Designing a minibinder against a PerC family regulator

How can a small protein settle onto a surface that is both charged and greasy? This site on a PerC family transcriptional regulator from Enterobacter mixes arginines with leucines and aromatic rings. Burying the nonpolar groups is generally favorable, but covering a charge costs energy unless a partner replaces the water it loses.

The target sequence was: MVIIPDVMHDPVALKLESAKFWRRAATRWLYVLNRCHNKEQQEAIRRRRDFCIKMSKEKNSTDNLMHYI

The starting design, a 93-residue minibinder, was: NLAKERARKMLEKAEGIPDYDILVDAQDFILKLIFSGIVSENSEKGKELMKIYQELEKVLEKYEDLGKSFRLSKKKKREILKKFFNAAFSVFN

Backbone model:
């Protein structure tokens, strides 16, 4: 049986996903990941972030900013 | 000062990018610096970056909640991004 970790209930990330702000949701999941110390929960958050990134594939200017820094 | 001139050049390029997109990019960059361990969240630089992260969060929430009813002034956009670029460039000297 798979138990969904409590960190998957971050209301900010879920609100962003439901409103289809996929890039912002992915960024919010990274924020949640930075505060997570449980490896099983980290893997779940990584998968959720990866999903948001896939949904956002139309535009991603984050890599452009990295080139200039 | 090279760092300040580089920040000025980046601010010029940022004027051509939609407000929401460039602010999301800045927020994401801060988190990647901390997640990768390049900057410790507990360091003086990390605390500065996380303060900028929270400032960006408030502005982004307005875009997300108010949509086209909200527009960040050009002055405020420049002010926030100037803080961000100055802080980010100081990480790499």
């Amino acid at each position: 049986m798979v138990i969904i970790p409590d960190v998957m209930h971050d209301p900010v990330a879920l609100k962003l996903e439901s409103a289809k702000f996929w890039r912002r949701a992915a960024t919010r999941w990274l924020y949640v990941l930075n505060r997570c110390h449980n490896k099983e929960q980290q893997e779940a958050i990584r998968r959720r972030r990866d999903f948001c990134i896939k949904m956002s594939k139309e535009k991603n200017s984050t890599d452009n900013l990295m080139h200039y820094i | 000062n090279l760092a300040k001139e580089r920040a000025r050049k980046m601010l010029e390029k940022a004027e051509g990018i939609p407000d929401y997109d460039i602010l999301v990019d800045a927020q994401d960059f801060i988190l990647k610096l901390i997640f990768s361990g390049i900057v410790s969240e507990n360091s003086e630089k990390g605390k500065e970056l996380m303060k900028i992260y929270q400032e960006l969060e408030k502005v982004l929430e307005k875009y997300e909640d108010l949509g086209k009813s909200f527009r960040l002034s050009k002055k405020k956009k420049r002010e926030i991004l100037k803080k961000f670029f100055n802080a980010a460039f100081s990480v790499f000297n």

Every structure and binding outcome described here was computed, and none was measured.

The starting design met the target mainly through its second and third helices. Each variant was compared with the baseline, meaning the best design up to that point.

The first variant, Lys9→Arg/Phe35→Asn, probably enhanced recognition of the target, per the model. Binder position 9, in helix 1, had no lasting contact with the target before or after. In helix 2, Phe35 had rested against the target's Leu30, Leu33 and Asn34. Asn35 gave up Leu33, kept Leu30 and formed a hydrogen bond with Asn34. An amide may suit this partly polar patch better than a ring, although the two substitutions were not separated. Both entered the baseline.

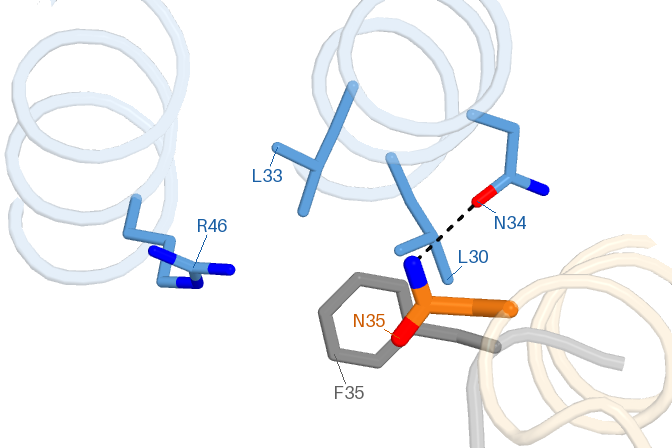
Phe35→Asn, with the old side chain in gray, the new one in orange and the target's Leu30, Leu33, Asn34 and Arg46 in blue. Throughout, dashed lines are the polar contacts of just the one model drawn; the discussion ignores those that don't recur across predictions.

A look at Gln27→Phe/Leu60→Asn suggested that it badly hurt predicted binding. The binder's Gln27, in helix 2, had lain against the target's Thr27, and its Leu60, in helix 3, against the target's Arg24. The model could not place the variant with any certainty. The ring may have crowded the interface, or asparagine may have been a poor cover for the arginine's hydrocarbon stem. The pair was dropped.

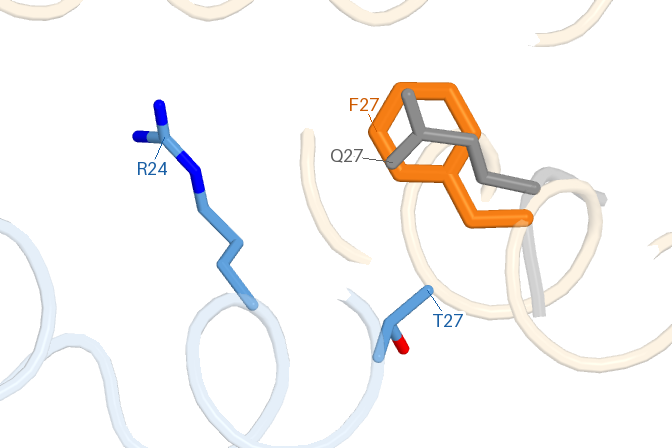
Gln27→Phe beside the target's Arg24 and Thr27.

With Lys32→Asn/Glu64→Gln introduced, the prediction was much looser binding. Replacing Lys32 in helix 2 removed a positive charge near the target's Arg49, and the asparagine only grazed target Leu30. In helix 3, Gln64 still reached the target's Phe21 but lost Leu16, and its salt bridge to Arg24 became a hydrogen bond. The binder shifted, gaining a bridge from its Asp28 to target Arg23 while losing contacts that included the Asn35 hydrogen bond. Neutralizing Glu64 plausibly cost more than any relief of repulsion returned, and the baseline stood.

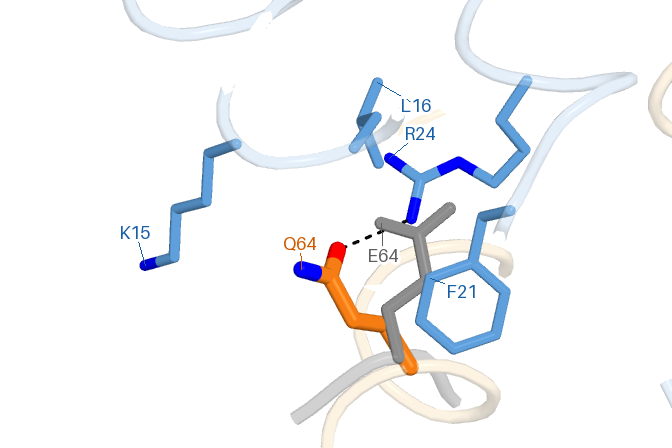
Glu64→Gln with the target's Lys15, Leu16, Phe21 and Arg24.

Leu31→Tyr likely disfavored complex formation, and strongly. The binder's Leu31, in helix 2, had nestled among the target's Thr27, Leu30 and Tyr31, with a backbone hydrogen bond to target Asn34. With tyrosine, no dependable arrangement of the complex emerged. This rejected substitution came alone, so the loss belonged to it. Presumably a space that suited a compact nonpolar side chain could not take a long ring ending in a hydroxyl.

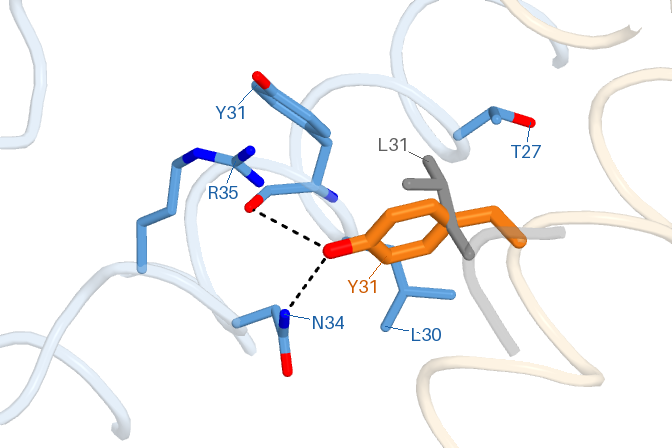
Leu31→Tyr among the target's Thr27, Leu30, Tyr31, Asn34 and Arg35.

The Asn35→Ser variant was classed as neutral for predicted affinity. The shorter serine lost the hydrogen bond to the target's Asn34 and only brushed that residue and Leu30. That bond was apparently dispensable, so it was unlikely to be the whole explanation for the first variant's gain. Asn35 stayed.

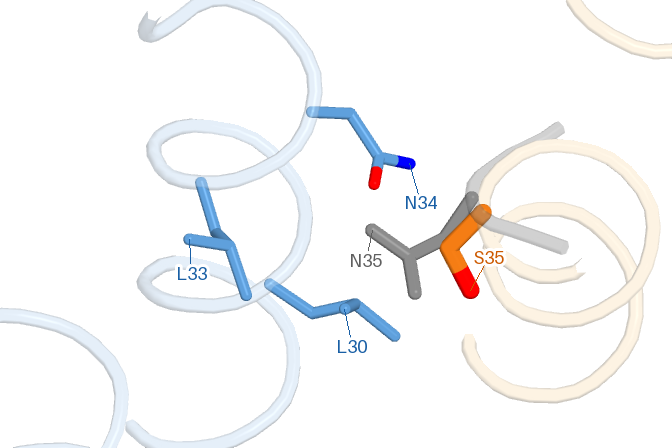
Asn35→Ser near the target's Leu30, Leu33 and Asn34.

According to the model, Met50→Lys/Tyr53→Phe/Glu64→Asp probably impaired recognition severely. All three positions lay in binder helix 3. Met50 and Tyr53 had both leaned on the target's Tyr31, while Glu64 had touched the target's Leu16 and Phe21 and paired with its Arg24. The variant had no reliable placement and was discarded. A new charge beside the target's ring or a shortened acid could each have been responsible.

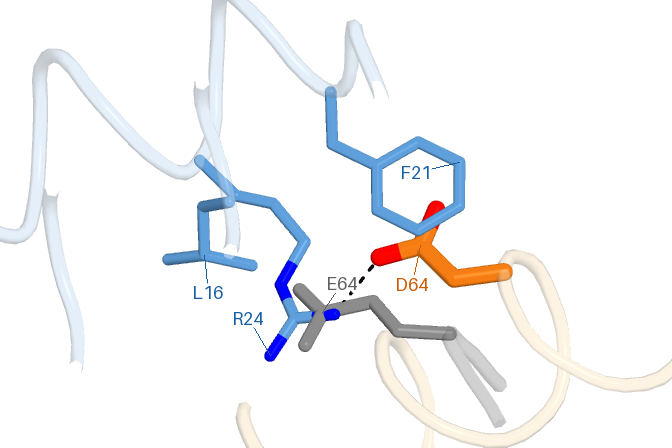
Glu64→Asp with the target's Leu16, Phe21 and Arg24.

Asp28→Ser/Asn35→Phe/Asp65→Ile seemed to hurt binding in the prediction. In helix 2, Asp28 had hydrogen-bonded to the target's Thr27 and formed a salt bridge with its Arg49, whereas serine merely skimmed Thr27. In helix 3, Ile65 gave up the bridge to target Lys15. Phe35 recovered its original contacts, but the backbone hydrogen bond from binder Leu31 to target Asn34 disappeared. Either the lost charge pairs or the returning ring could explain the decline, and none of the three was kept.

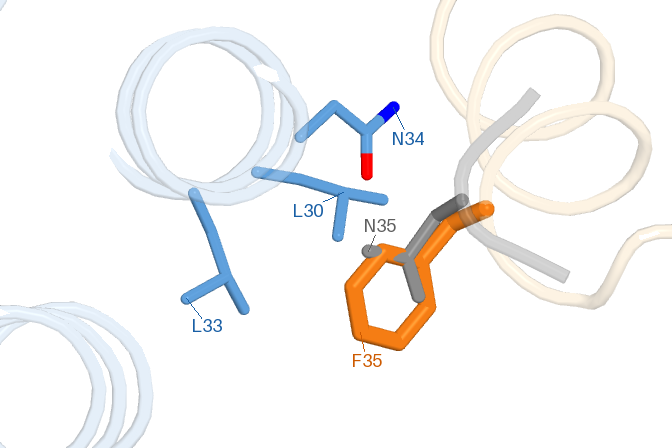
Asn35→Phe against the target's Leu30, Leu33 and Asn34.

Introducing Lys13→Val/Tyr53→Gln left predicted binding about steady. Val13, in helix 1, lost the lysine's contact with the target's Tyr68, and Gln53 hardly reached the target's Tyr31. Both contacts therefore looked peripheral, and position 53 did not seem to need a ring. The baseline was unchanged.

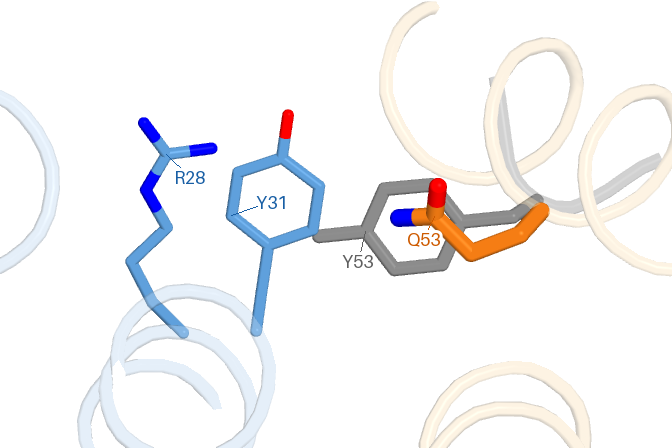
Tyr53→Gln beside the target's Arg28 and Tyr31.

Asn35→Gln likely left complex formation unaffected. The longer amide lay against the target's Leu30 and Asn34 without the hydrogen bond. Three polar side chains had now fared alike here, which suggested some freedom in length. Asparagine was retained.

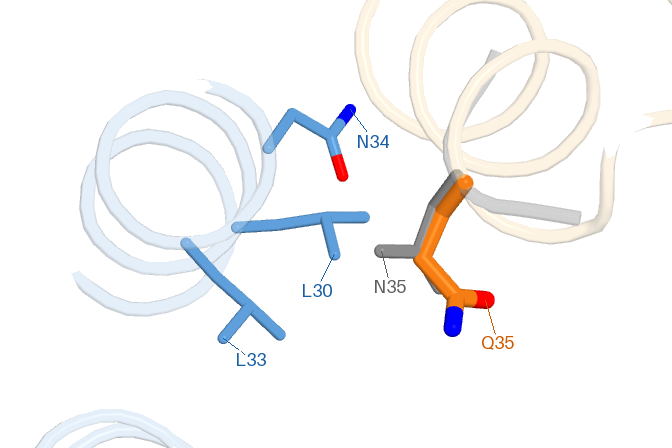
Asn35→Gln near the target's Leu30, Leu33 and Asn34.

For Arg6→Trp, the computed verdict was affinity-neutral. In this baseline Arg6, in helix 1, had only glancing contact with the target's Tyr68 and Ile69, and tryptophan found no consistent partner. A large ring presumably offered little with nothing to lie against, and it was not adopted.

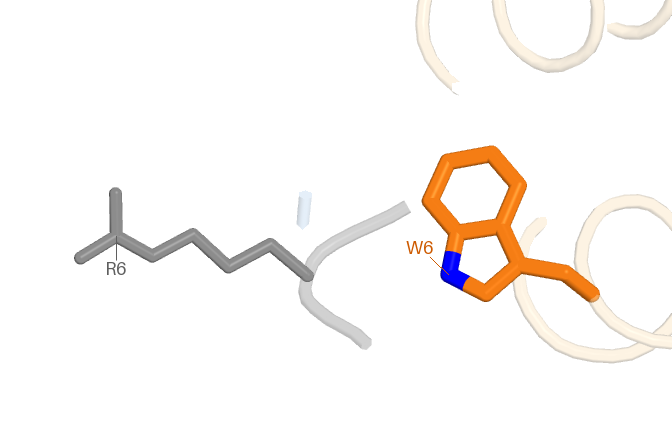
Arg6→Trp, with the old binder laid onto the new pose and no target residue near enough to draw.

Per the model, Asp28→Gln/Glu64→Trp probably did great damage to recognition. It removed the acids that had paired with the target's Arg49 and Arg24, one from each main binding helix, and put a bulky ring where the glutamate had met the target's Leu16 and Phe21. No trustworthy complex was predicted. Lost charge pairing, crowding or both may have been at work, and the variant was set aside.

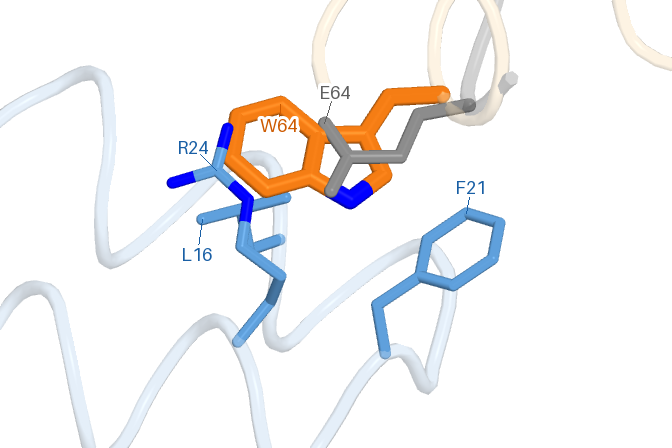
Glu64→Trp, with the variant laid onto the earlier design's pose, near the target's Leu16, Phe21 and Arg24.

On inspection, Leu31→Lys/Glu57→Tyr seemed to hurt predicted binding heavily. Lysine put a charge where leucine had sat among the target's Thr27, Leu30 and Tyr31, and tyrosine removed a helix 3 salt bridge to target Arg24. The model again failed to settle on a binding position. The result fitted a preference for leucine at binder position 31, though the lost acid may have shared the blame. Neither substitution was carried forward.

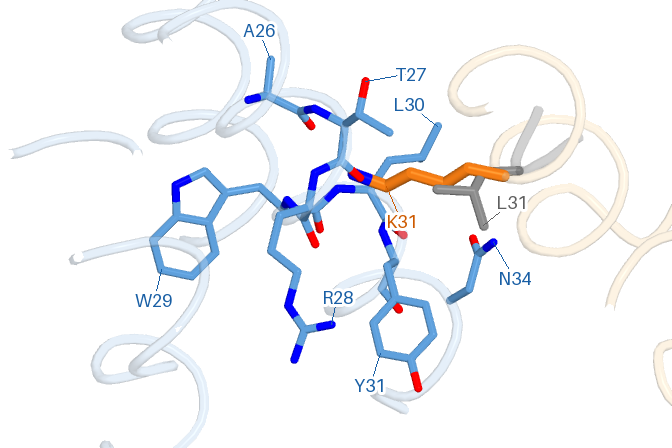
Leu31→Lys, with the variant laid onto the earlier design's pose, among target residues including Thr27, Leu30, Tyr31 and Asn34.

When Asp21→Thr/Val24→Ile/Ser36→Lys was introduced, the model predicted tighter binding. All three lay in helix 2. Thr21 lost the salt bridge to the target's Arg23, but the binder's Asp28 picked one up with that same arginine. Ile24 lay along the target's Arg23 and Arg24 as valine had, while position 36 stayed out of the interface. The extra carbon may have covered the arginine stems better, or the rearranged charges may have helped. The three together became the new baseline.

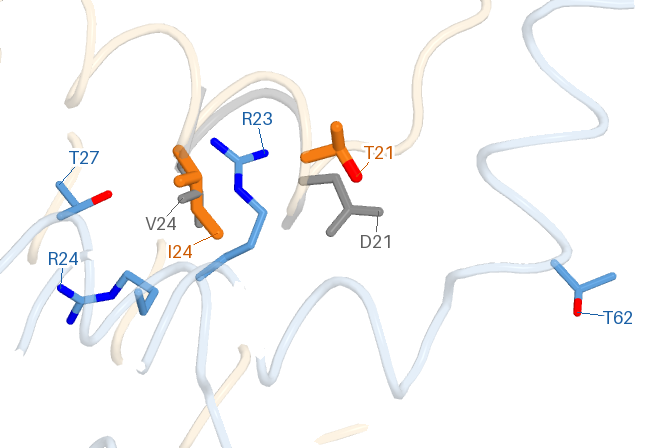
Val24→Ile and Asp21→Thr with the target's Arg23, Arg24, Thr27 and Thr62.

Ile24→Gln likely disfavored complex formation. Glutamine touched the same two target arginines, and the binder's Phe92 even gained a contact with target Ile69, so the contacts alone did not explain the loss. A branched nonpolar side chain may simply fit those stems better than a flexible amide. Isoleucine stayed.

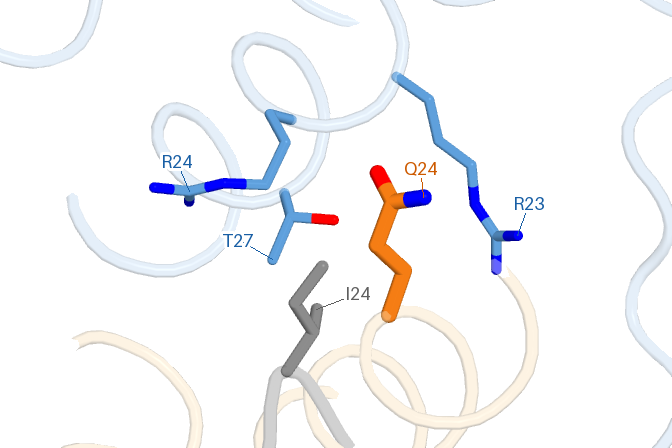
Ile24→Gln against the target's Arg23, Arg24 and Thr27.

Ala7→Leu came out as affinity-enhancing in the prediction. Neither residue at this helix 1 position made regular contact with the target. Elsewhere, the binder's Pro18 gained a contact with target His67, and its Tyr20 with target Met66. The effect was presumably indirect, perhaps through an adjustment in how the binder's helices sat together. Leu7 joined the baseline.

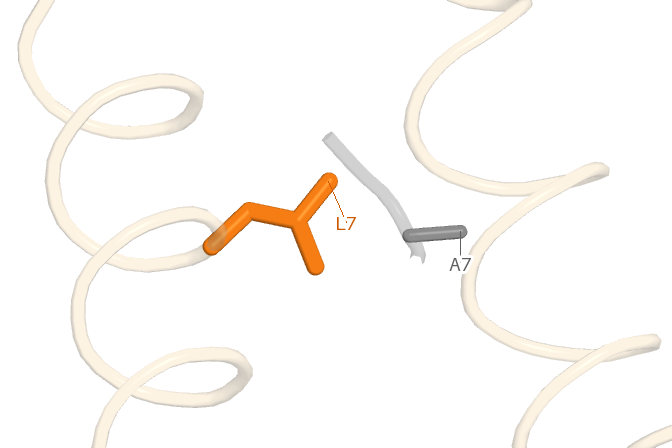
Ala7→Leu, with the old binder laid onto the new pose and no target residue within drawing range.

In the model, Tyr20→Phe/Met50→Trp/Glu64→Asp probably weakened recognition by a wide margin. In helix 2, Phe20 lost the tyrosine's contacts with the target's Arg24 and Met66 and only brushed its Ile69. Trp50 still met target Tyr31, and Asp64 kept both target Phe21 and the bridge to Arg24. The binder's Lys32 gained a contact with target Leu30, but its Gln27 and Asn35 lost their packing against target Thr27 and Leu30. Keeping the charge at position 64 was evidently not enough to protect this combination, and it was rejected.

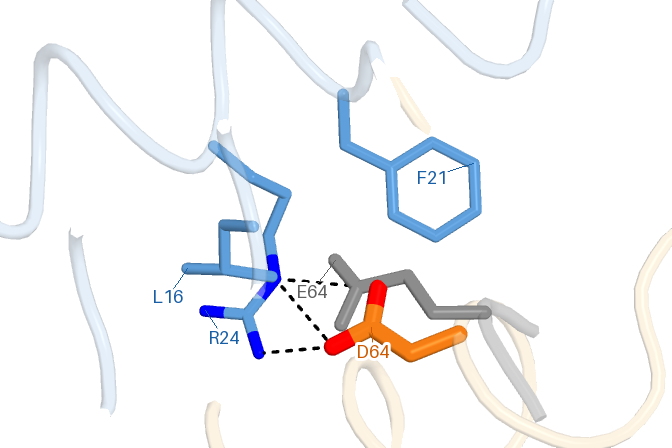
Glu64→Asp beside the target's Leu16, Phe21 and Arg24.

The best design overall carried Ala7→Leu/Lys9→Arg/Asp21→Thr/Val24→Ile/Phe35→Asn/Ser36→Lys. It was predicted to bind far better than the starting design, with a confidently modelled interface.

Its sequence was: NLAKERLRRMLEKAEGIPDYTILIDAQDFILKLINKGIVSENSEKGKELMKIYQELEKVLEKYEDLGKSFRLSKKKKREILKKFFNAAFSVFN

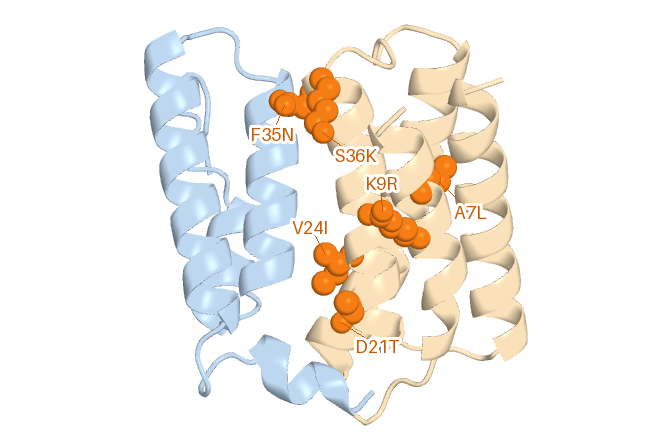
The whole final complex, with the target in pale blue, the binder in pale orange and the side chains that differ from the start as orange spheres.

For this target, the predictions favored compact nonpolar side chains at two places on binder helix 2: leucine at position 31, among the target's Thr27, Leu30 and Tyr31, and isoleucine at position 24, along the target's Arg23 and Arg24. Around them they favored acids, with the binder's Asp28 facing target Arg23 and Arg49, and its Glu57 and Glu64 facing target Arg24. Every variant that altered one of these three acids fared worse, though always with other substitutions present. Similarly indirect evidence supported keeping the binder's Tyr20, Gln27, Met50 and Leu60.

Binder position 35 did about equally well with asparagine, serine or glutamine, positions 6, 13 and 53 looked tolerant, and leucine was favored at position 7, away from the interface. The predictions argued most directly against tyrosine at binder position 31 and glutamine at position 24, and more tentatively against a charge at position 31, phenylalanine at position 35, and neutralizing or shortening Glu64.